User: The target is an acetyltransferase from Nocardia, possibly just one domain of it, and the binder is a 72-residue minibinder.

Target sequence: MTEIVLRYAAEEDLPELWAMLRQSASSLGAESEFTVSMRGLREGLFGQTPELSVLVAARVYEVCGMATFYPVYSTWHGRRGIHLEDLYVLPAYRRIGVGSMLVGGLAQVALDRAYTHVRWTVRGRSTGAIDFSGSLGARYVGNTDHYDLSGAELLDAAAETRPPEESR

Starting binder: DESEELIKKIKILIKAFKFLKKFNFEEIDEVLDDDDDEGNEDEAEILLEIFFFIRKILKKEITKLEKALKKQ

The two are predicted to dock like this:
Amino acid sequence: MTEIVLRYAAEEDLPELWAMLRQSASSLGAESEFTVSMRGLREGLFGQTPELSVLVAARVYEVCGMATFYPVYSTWHGRRGIHLEDLYVLPAYRRIGVGSMLVGGLAQVALDRAYTHVRWTVRGRSTGAIDFSGSLGARYVGNTDHYDLSGAELLDAAAETRPPEESR
Amino acid sequence: DESEELIKKIKILIKAFKFLKKFNFEEIDEVLDDDDDEGNEDEAEILLEIFFFIRKILKKEITKLEKALKKQ
Repeated sequence: MTEIVLRYAAEEDLPELWAMLRQSASSLGAESEFTVSMRGLREGLFGQTPELSVLVAARVYEVCGMATFYPVYSTWHGRRGIHLEDLYVLPAYRRIGVGSMLVGGLAQVALDRAYTHVRWTVRGRSTGAIDFSGSLGARYVGNTDHYDLSGAELLDAAAETRPPEESR
Repeated sequence: DESEELIKKIKILIKAFKFLKKFNFEEIDEVLDDDDDEGNEDEAEILLEIFFFIRKILKKEITKLEKALKKQ
């Protein structure tokens, strides 16, 4: 029997993870904005300095769902936690507990690290995502506006400032 | 018996899938390492599409055998 098990992603999962991220962007109406290359994702997940961690819910023959995440630190409360960046479950595996399994895995990772929480955002006022969050006991903590400094504006800002001095 | 033969077939298909997944990743990984090929990502996507096609066949057969095993 081929049950669904929870594990960290391995390098061999890279192509499926890339496809899942593309599908996730498509589900938000943003596929044309999905510009992540497989080479770039390989470096970010499995390179010398990994920037993102991934849990998968997988059968032997298929990755069924994934959760991408990274650690965060609250400077106001001195608390460490996990930020859940992406949560995606293949349509064929929805409503059978895969999403809950993935978040439960993040909770286990958080507790193993003596962290205090797992945090995520819900976009687009999705009633499905809101209902799922509530079913796990997650608490709404308010809205945050997001700003982006990129492109020419990033370059301009950097050019107006002397580089930070290295600490020893 | 029939259950043992079904289990053996399922195990063989799982081994074939593991080989396919490893081989496909190694081919993709090699393509991505080619420094000067602007088509690297396109070739990797083609390899991934081929993998999905073959996986669909293996998944269908494994599922069929698993259903037959449950009827035993």

Where do they meet?

Advisor: On a largely helical surface, where the target's Pro15, Trp18, Ala19 and Met38 lie among charged residues, with Val60 and Tyr61 on a nearby loop. Both binder helices rest against it. All structures and outcomes here are computed predictions, untested by experiment. Each mutant is built on and compared with the reference, meaning the best binder so far.

User: The first mutant has K9Q, F25W and D29A in helix 1. Lys9 has no lasting contact, Phe25 lies against target Glu11, Glu12, Leu14 and Pro15, and Asp29 forms a salt bridge and a backbone hydrogen bond with target Arg42. Is binding impaired?

Advisor: Not at all; predicted binding is enhanced, and this becomes the reference. Trp25 keeps the old partners and adds target Arg42, which Ala29 only grazes. Gln9 stays clear. The larger ring may compensate for the lost salt bridge, though no mutation is tested alone.

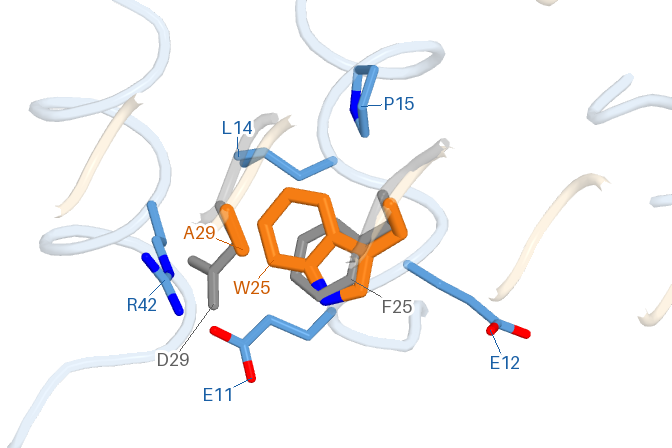
F25W and D29A by target Glu11, Glu12, Leu14, Pro15 and Arg42, with old side chains gray, new ones orange and target residues blue. In every panel, a dashed line is a polar contact in that particular model; the text follows the consensus of the predictions, so the two can differ.

User: In helix 2, Glu41 touches target Ser37 and Met38 and hydrogen-bonds to the backbone of Met38 and Arg39, while Ala44 meets the same methionine. Is E41L with A44M an improvement?

Advisor: No, a large predicted regression, with no reliable placement of the binder. Leucine's side chain cannot accept those hydrogen bonds, and methionine may crowd the space alanine fills.

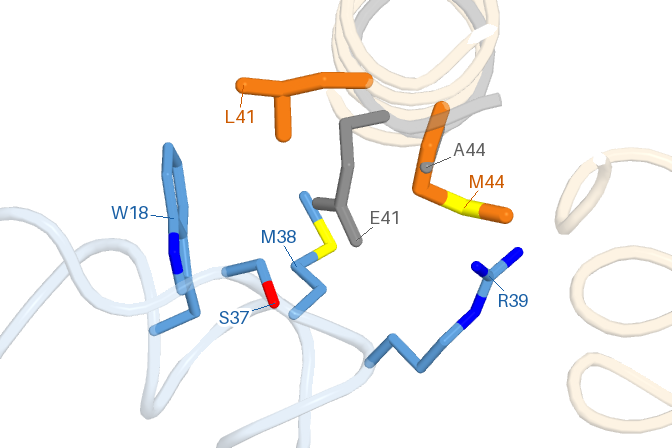
E41L and A44M overlaid on the reference pose, near target Trp18, Ser37, Met38 and Arg39.

User: Binder Glu30 has no stable partner, Asn40 brushes target Arg39, and Glu66 hydrogen-bonds to target Thr2 and pairs with target Arg59. Do E30A, N40A and E66K strengthen or weaken the complex?

Advisor: They weaken the modelled complex. Neither alanine holds a contact, and Lys66 rests on target Met1 instead. Reversing the charge beside an arginine is a plausible cause.

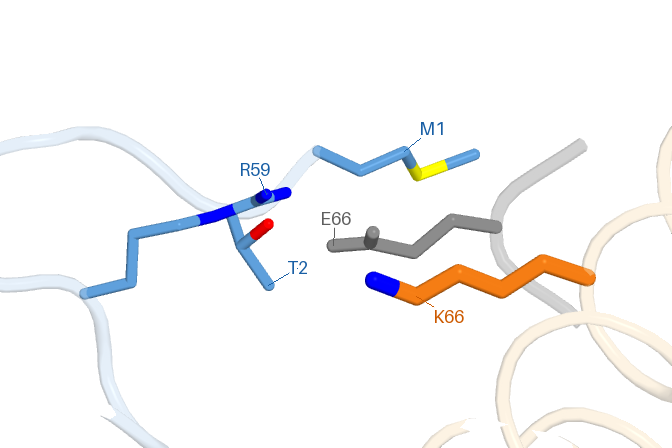
E66K with target Met1, Thr2 and Arg59.

User: In helix 1, Ile14 touches target Val60. Lys21 forms salt bridges with target Asp13 and Glu16 and touches Glu12, though it is near the target's positive Arg7. Is binding impaired by I14W and K21I?

Advisor: Yes, severely in the prediction, which finds no convincing arrangement. Isoleucine cannot pair with the acidic residues, and tryptophan may be too bulky.

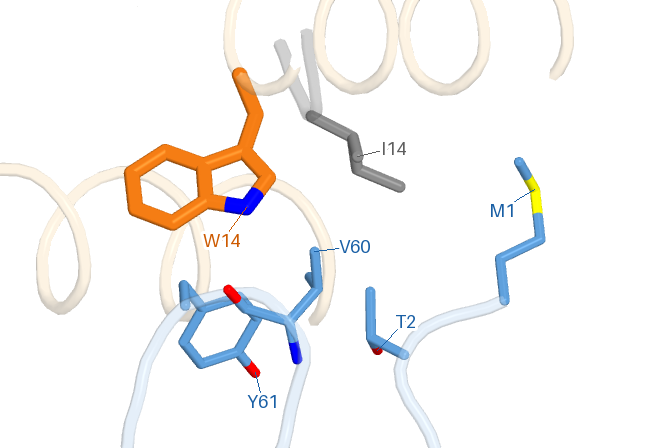
I14W superimposed on the reference pose, beside target Met1, Thr2, Val60 and Tyr61.

User: Along that helix, Ile14 meets target Val60, Phe17 covers target Val60 and Tyr61, and Ile28 sits on target Pro15. Does the I14G, F17E, I28R mutant improve binding?

Advisor: No, computed binding falls sharply, and the binder's position is uncertain. Trading hydrophobic side chains for glycine and charges probably strips away packing, and glycine may also loosen the helix.

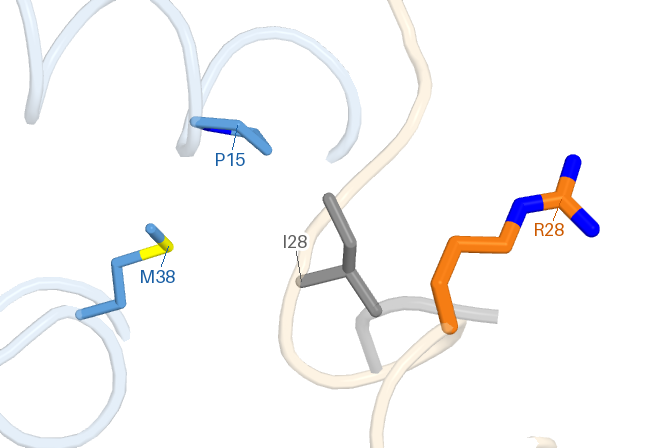
I28R laid over the reference pose, with target Pro15 and Met38.

User: Binder Ile10 touches target Met1, loop residue Asp37 pairs with target Arg39, and Glu45 lies against target Trp18 while pairing with Arg22. Do I10L, D37Q and E45D make the complex stronger or weaker?

Advisor: Much weaker, as modelled. Leu10 keeps its contact, but Gln37 and Asp45 form no salt bridges and only skim the target. Binder Glu41 also loses its hydrogen bond to target Arg39. Aspartate may be too short, and glutamine lacks the charge.

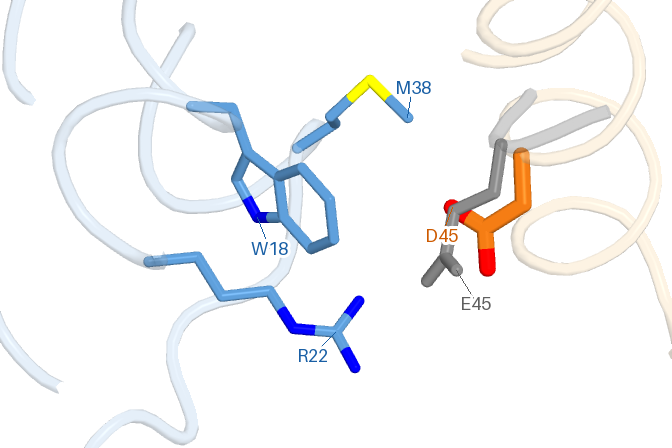
E45D with target Trp18, Arg22 and Met38.

User: Binder Lys21 pairs with target Asp13 and Glu16, and Ala29 grazes target Arg42. Do K21N and A29K impair binding?

Advisor: Yes, the predicted loss is large. Asn21 hydrogen-bonds to the backbone of target Tyr61 but has no salt bridges, while Lys29 puts positive charge near target Arg42. Lost attraction and added repulsion could both contribute.

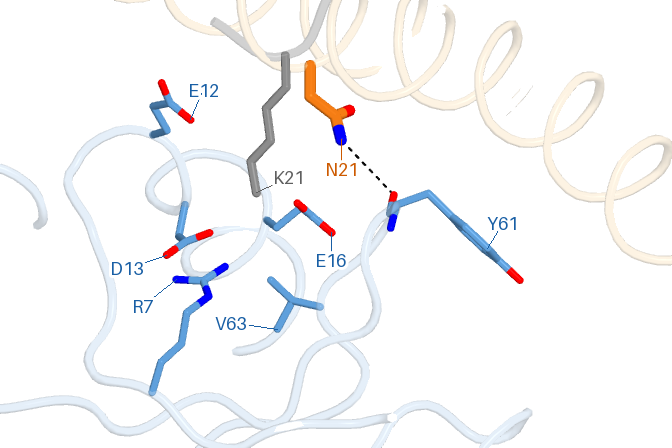
K21N among target Arg7, Glu12, Asp13, Glu16 and Tyr61.

User: Binder Trp25 reaches from target Glu11 and Pro15 to Arg42, Phe51 touches target Glu16, and Glu66 engages target Thr2 and Arg59. Are W25P, F51L and E66R an improvement?

Advisor: No, a major computed setback, without a trustworthy bound structure. Proline removes the broad ring and probably distorts helix 1, though the other mutations may share the blame.

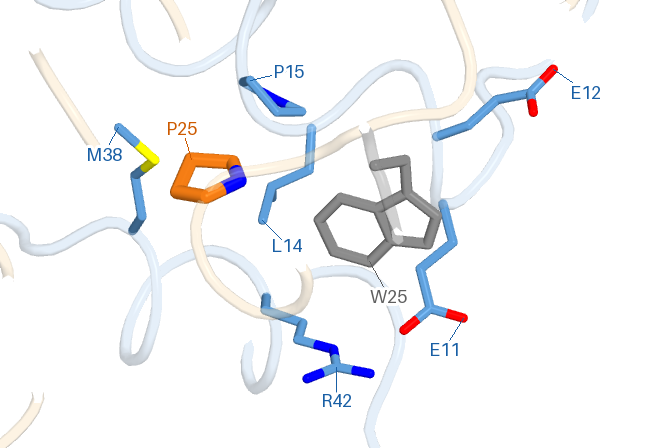
W25P overlaid on the reference pose, near target Glu11, Glu12, Leu14, Pro15 and Arg42.

User: Binder Lys21 bridges target Asp13 and Glu16, Lys22 just reaches target Glu12, and Ile28 meets target Pro15. Do K21S, K22H and I28V strengthen or weaken the complex?

Advisor: They are predicted to weaken it greatly, and no dependable pose emerges. Losing Lys21's charge is again a likely factor, and the shorter valine may pack less well.

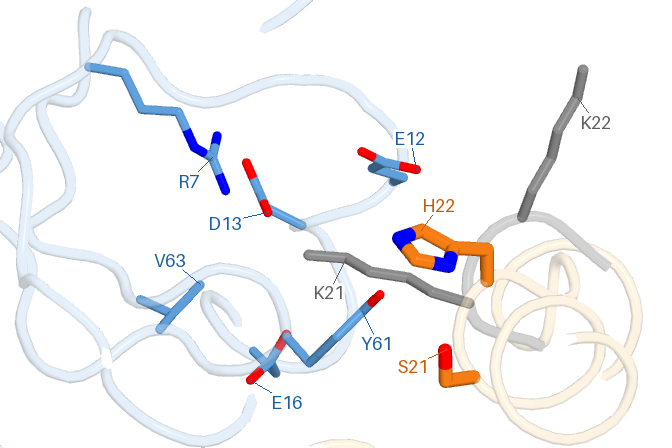
K21S and K22H with target Arg7, Glu12, Asp13 and Glu16.

User: Binder Asp33 pairs with target Arg42, Glu41 holds the target backbone, and Leu48 nestles among target Pro15, Trp18 and Met38. Is binding impaired by D33T, E41P and L48Q?

Advisor: Yes, heavily, according to a prediction that cannot place the binder with confidence. A salt bridge, hydrogen bonds and hydrophobic packing are presumably all disrupted, so their effects cannot be separated.

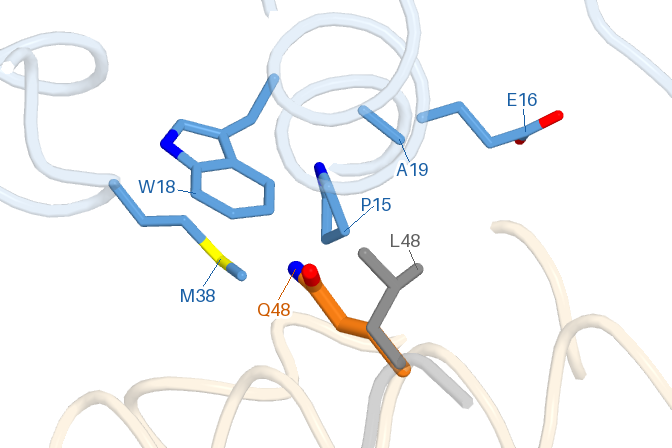
L48Q superimposed on the reference pose, by target Pro15, Trp18, Ala19 and Met38.

User: In helix 1, Phe17 lies on target Val60 and Tyr61, and Lys18 on that same valine. Does F17L with K18V improve binding?

Advisor: Yes, it is a predicted improvement and becomes the reference. Leu17 keeps target Tyr61, Val18 keeps target Val60, and binder Lys21 gains contact with Tyr61. Binder Ile7, Ile14 and Ile62 lose their respective contacts with target Met1, Val60 and Tyr61. Compact hydrophobic side chains may fit this loop better, but either mutation could be responsible.

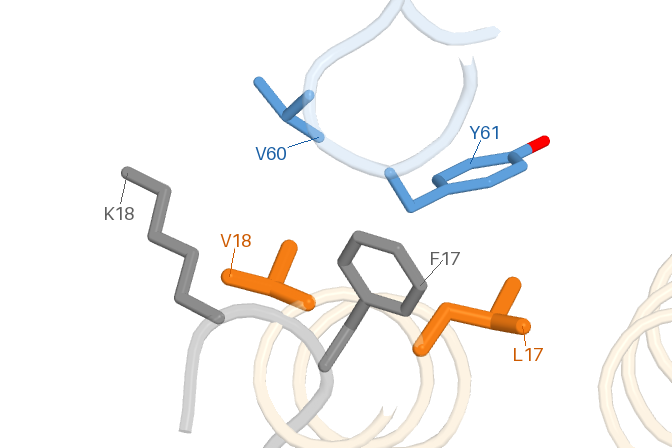
F17L and K18V with target Val60 and Tyr61.

User: Neither Glu27 in helix 1 nor Lys70 in helix 2 consistently touches the target. Do E27K and K70A strengthen or weaken the complex?

Advisor: Neither; computed binding is about the same, so the reference stays. The new residues also lie outside the interface, which probably explains the tolerance.

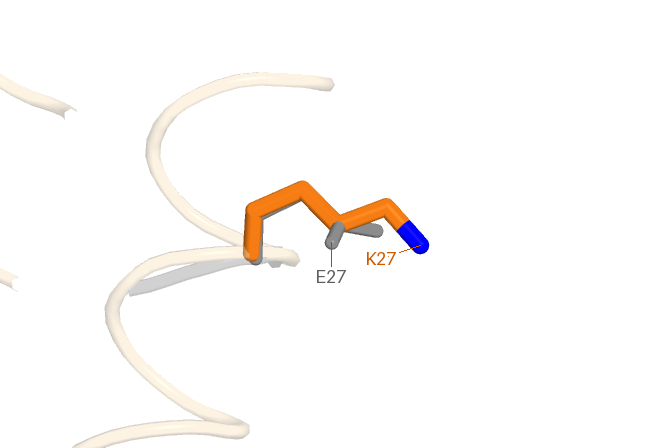
E27K, with no target residue close enough to draw.

User: In helix 2, Ala44 contacts target Met38, and Phe52 covers target Ala19. Is binding impaired by A44N and F52L?

Advisor: Yes, predicted binding drops. Asn44 still meets target Met38, but Leu52 scarcely reaches target Ala19, and binder Glu41 loses its hydrogen bonds to the target backbone. Asparagine may nudge that glutamate aside, while leucine seems to lack the ring's reach.

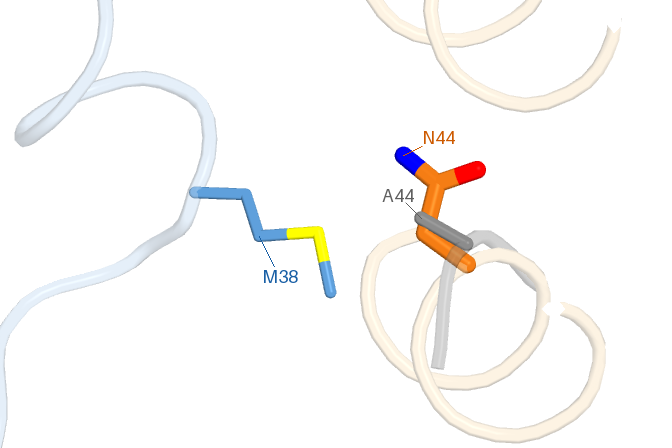
A44N beside target Met38.

User: Asp35 in the binder's loop lightly touches target Arg39, and Lys56 in helix 2 has no regular partner. Is D35G with K56G an improvement?

Advisor: No; modelled binding is neither better nor worse, and the reference is unchanged. Gly35 still brushes target Arg39, and Gly56 stays clear, suggesting that the original side chains contribute little.

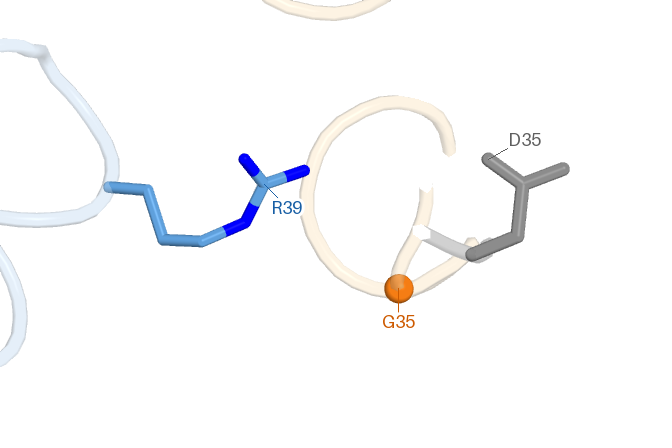
D35G beside target Arg39.

User: Binder Leu48 sits among target Pro15, Trp18 and Met38, and Arg55 forms salt bridges with target Glu16 and Glu62. Do L48V and R55G make the complex stronger or weaker?

Advisor: Far weaker, by prediction. Val48 loses target Trp18, Gly55 holds nothing, and binder Glu45 parts from target Arg22. Reduced packing and lost charge pairing probably add up.

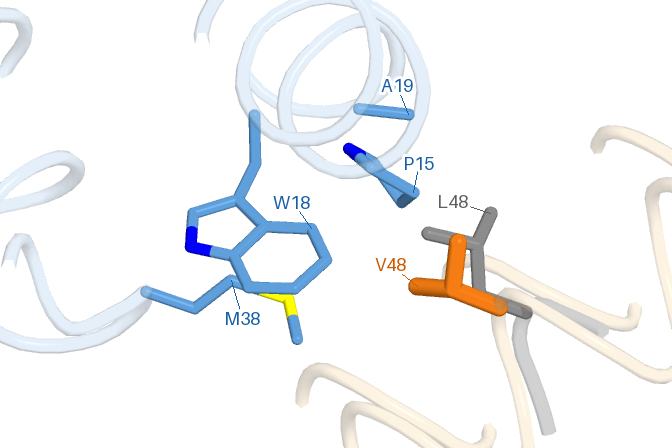
L48V with target Pro15, Trp18, Ala19 and Met38.

User: Binder Glu41 hydrogen-bonds to the backbone of target Met38 and Arg39, and Phe51 leans on target Glu16. Do E41Q and F51K impair binding?

Advisor: Yes, expected binding is far poorer, with no well-defined pose. Neutral glutamine may hold backbone amides less firmly than glutamate does. Lysine could in principle pair with target Glu16, but may be a poor substitute for the ring.

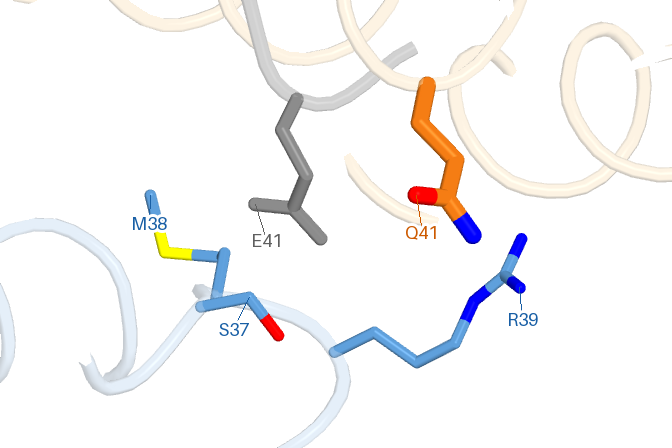
E41Q laid over the reference pose, near target Ser37, Met38 and Arg39.

User: Binder Glu41 makes those hydrogen bonds, Phe52 covers target Ala19, and Lys59 touches target Tyr61 while pairing with Glu62. Does the E41M, F52S, K59R mutant improve binding?

Advisor: No, it is a steep predicted regression. Met41 touches target Ser37 and Arg39 without the hydrogen bonds, and Ser52 loses contact. The binder's new Arg59 keeps the salt bridge and touches target Tyr93, so the other mutations seem likelier causes.

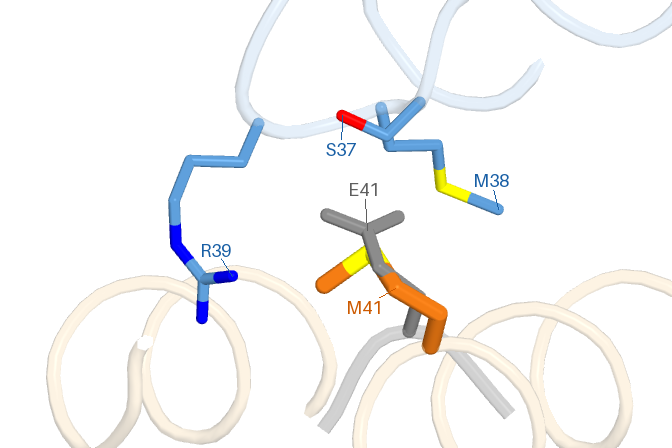
E41M with target Ser37, Met38 and Arg39.

User: Binder Ala29 skims target Arg42, and Lys59 engages target Tyr61 and Glu62. Do A29E and K59Y strengthen or weaken the complex?

Advisor: They weaken the computed complex. Glu29 gains a salt bridge with target Arg42 but sits near the target's negative Glu11. Tyr59 retains target Tyr61 without the salt bridge to Glu62, and binder Glu45 loses target Arg22. Those costs apparently outweigh the new pairing.

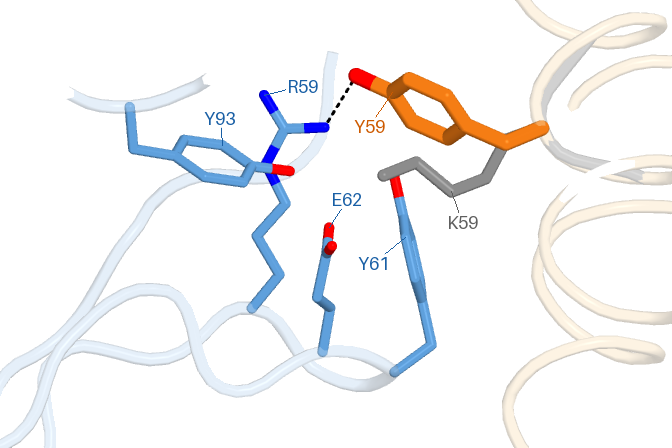
K59Y with target Arg59, Tyr61, Glu62 and Tyr93.

User: Binder Lys21 touches target Glu12 and Tyr61 and pairs with Asp13 and Glu16, while Phe51 rests on that same Glu16. Is binding impaired by K21Y and F51S?

Advisor: Yes, predicted binding suffers badly, and the pose is unresolved. Tyrosine cannot supply lysine's charge, and serine probably leaves a gap where the ring sits.

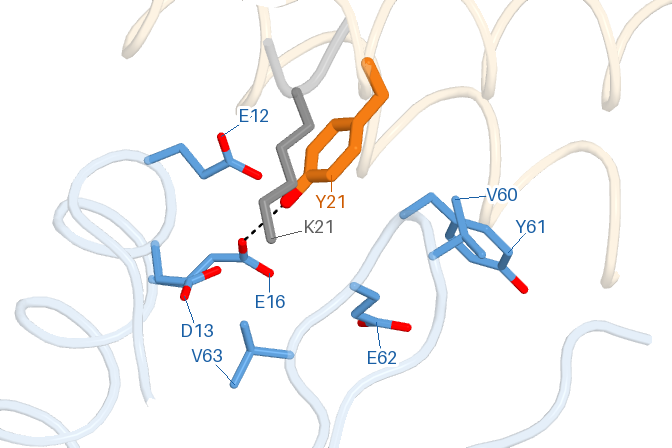
K21Y overlaid on the reference pose, among target Glu12, Asp13, Glu16 and Tyr61.

User: Which design is best overall?

Advisor: The one carrying K9Q, F17L, K18V, F25W and D29A. Its predicted binding is far better than the starting binder's, and its interface is modelled with confidence.

Final binder: DESEELIKQIKILIKALVFLKKFNWEEIAEVLDDDDDEGNEDEAEILLEIFFFIRKILKKEITKLEKALKKQ

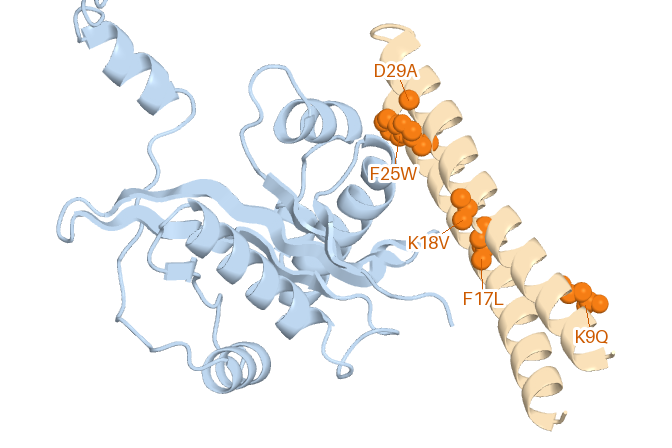
The whole final complex, with the target pale blue, the binder pale orange and side chains that differ from the start as orange spheres.

User: What does this target want from a binder?

Advisor: The predictions favor hydrophobic packing bordered by matched charges, although every mutant combines changes, so individual roles are inferred. On helix 1, they favor a broad aromatic at position 25, spanning target Pro15 and Arg42, and compact hydrophobic residues at 17 and 18 against target Tyr61 and Val60. Binder Ile28 adds packing on target Pro15, and Lys21 supplies positive charge for target Asp13 and Glu16.

On helix 2, they favor Glu41 for the backbone of target Met38 and Arg39, a small residue at 44, and glutamate's reach at 45 for target Arg22. Binder Leu48, Phe51 and Phe52 provide the packing, while positive residues at 55 and 59 meet the acidic patch of target Glu16 and Glu62.

The predictions argue against replacing binder Lys21 or Glu41, shrinking the hydrophobic side chains of helix 2, or putting proline or glycine at helical contact positions. Mutants adding either charge at binder position 29, or a positive one at 66, also fare worse. Peripheral binder positions 27, 35, 56 and 70 tolerate the changes tried, with no predicted gain.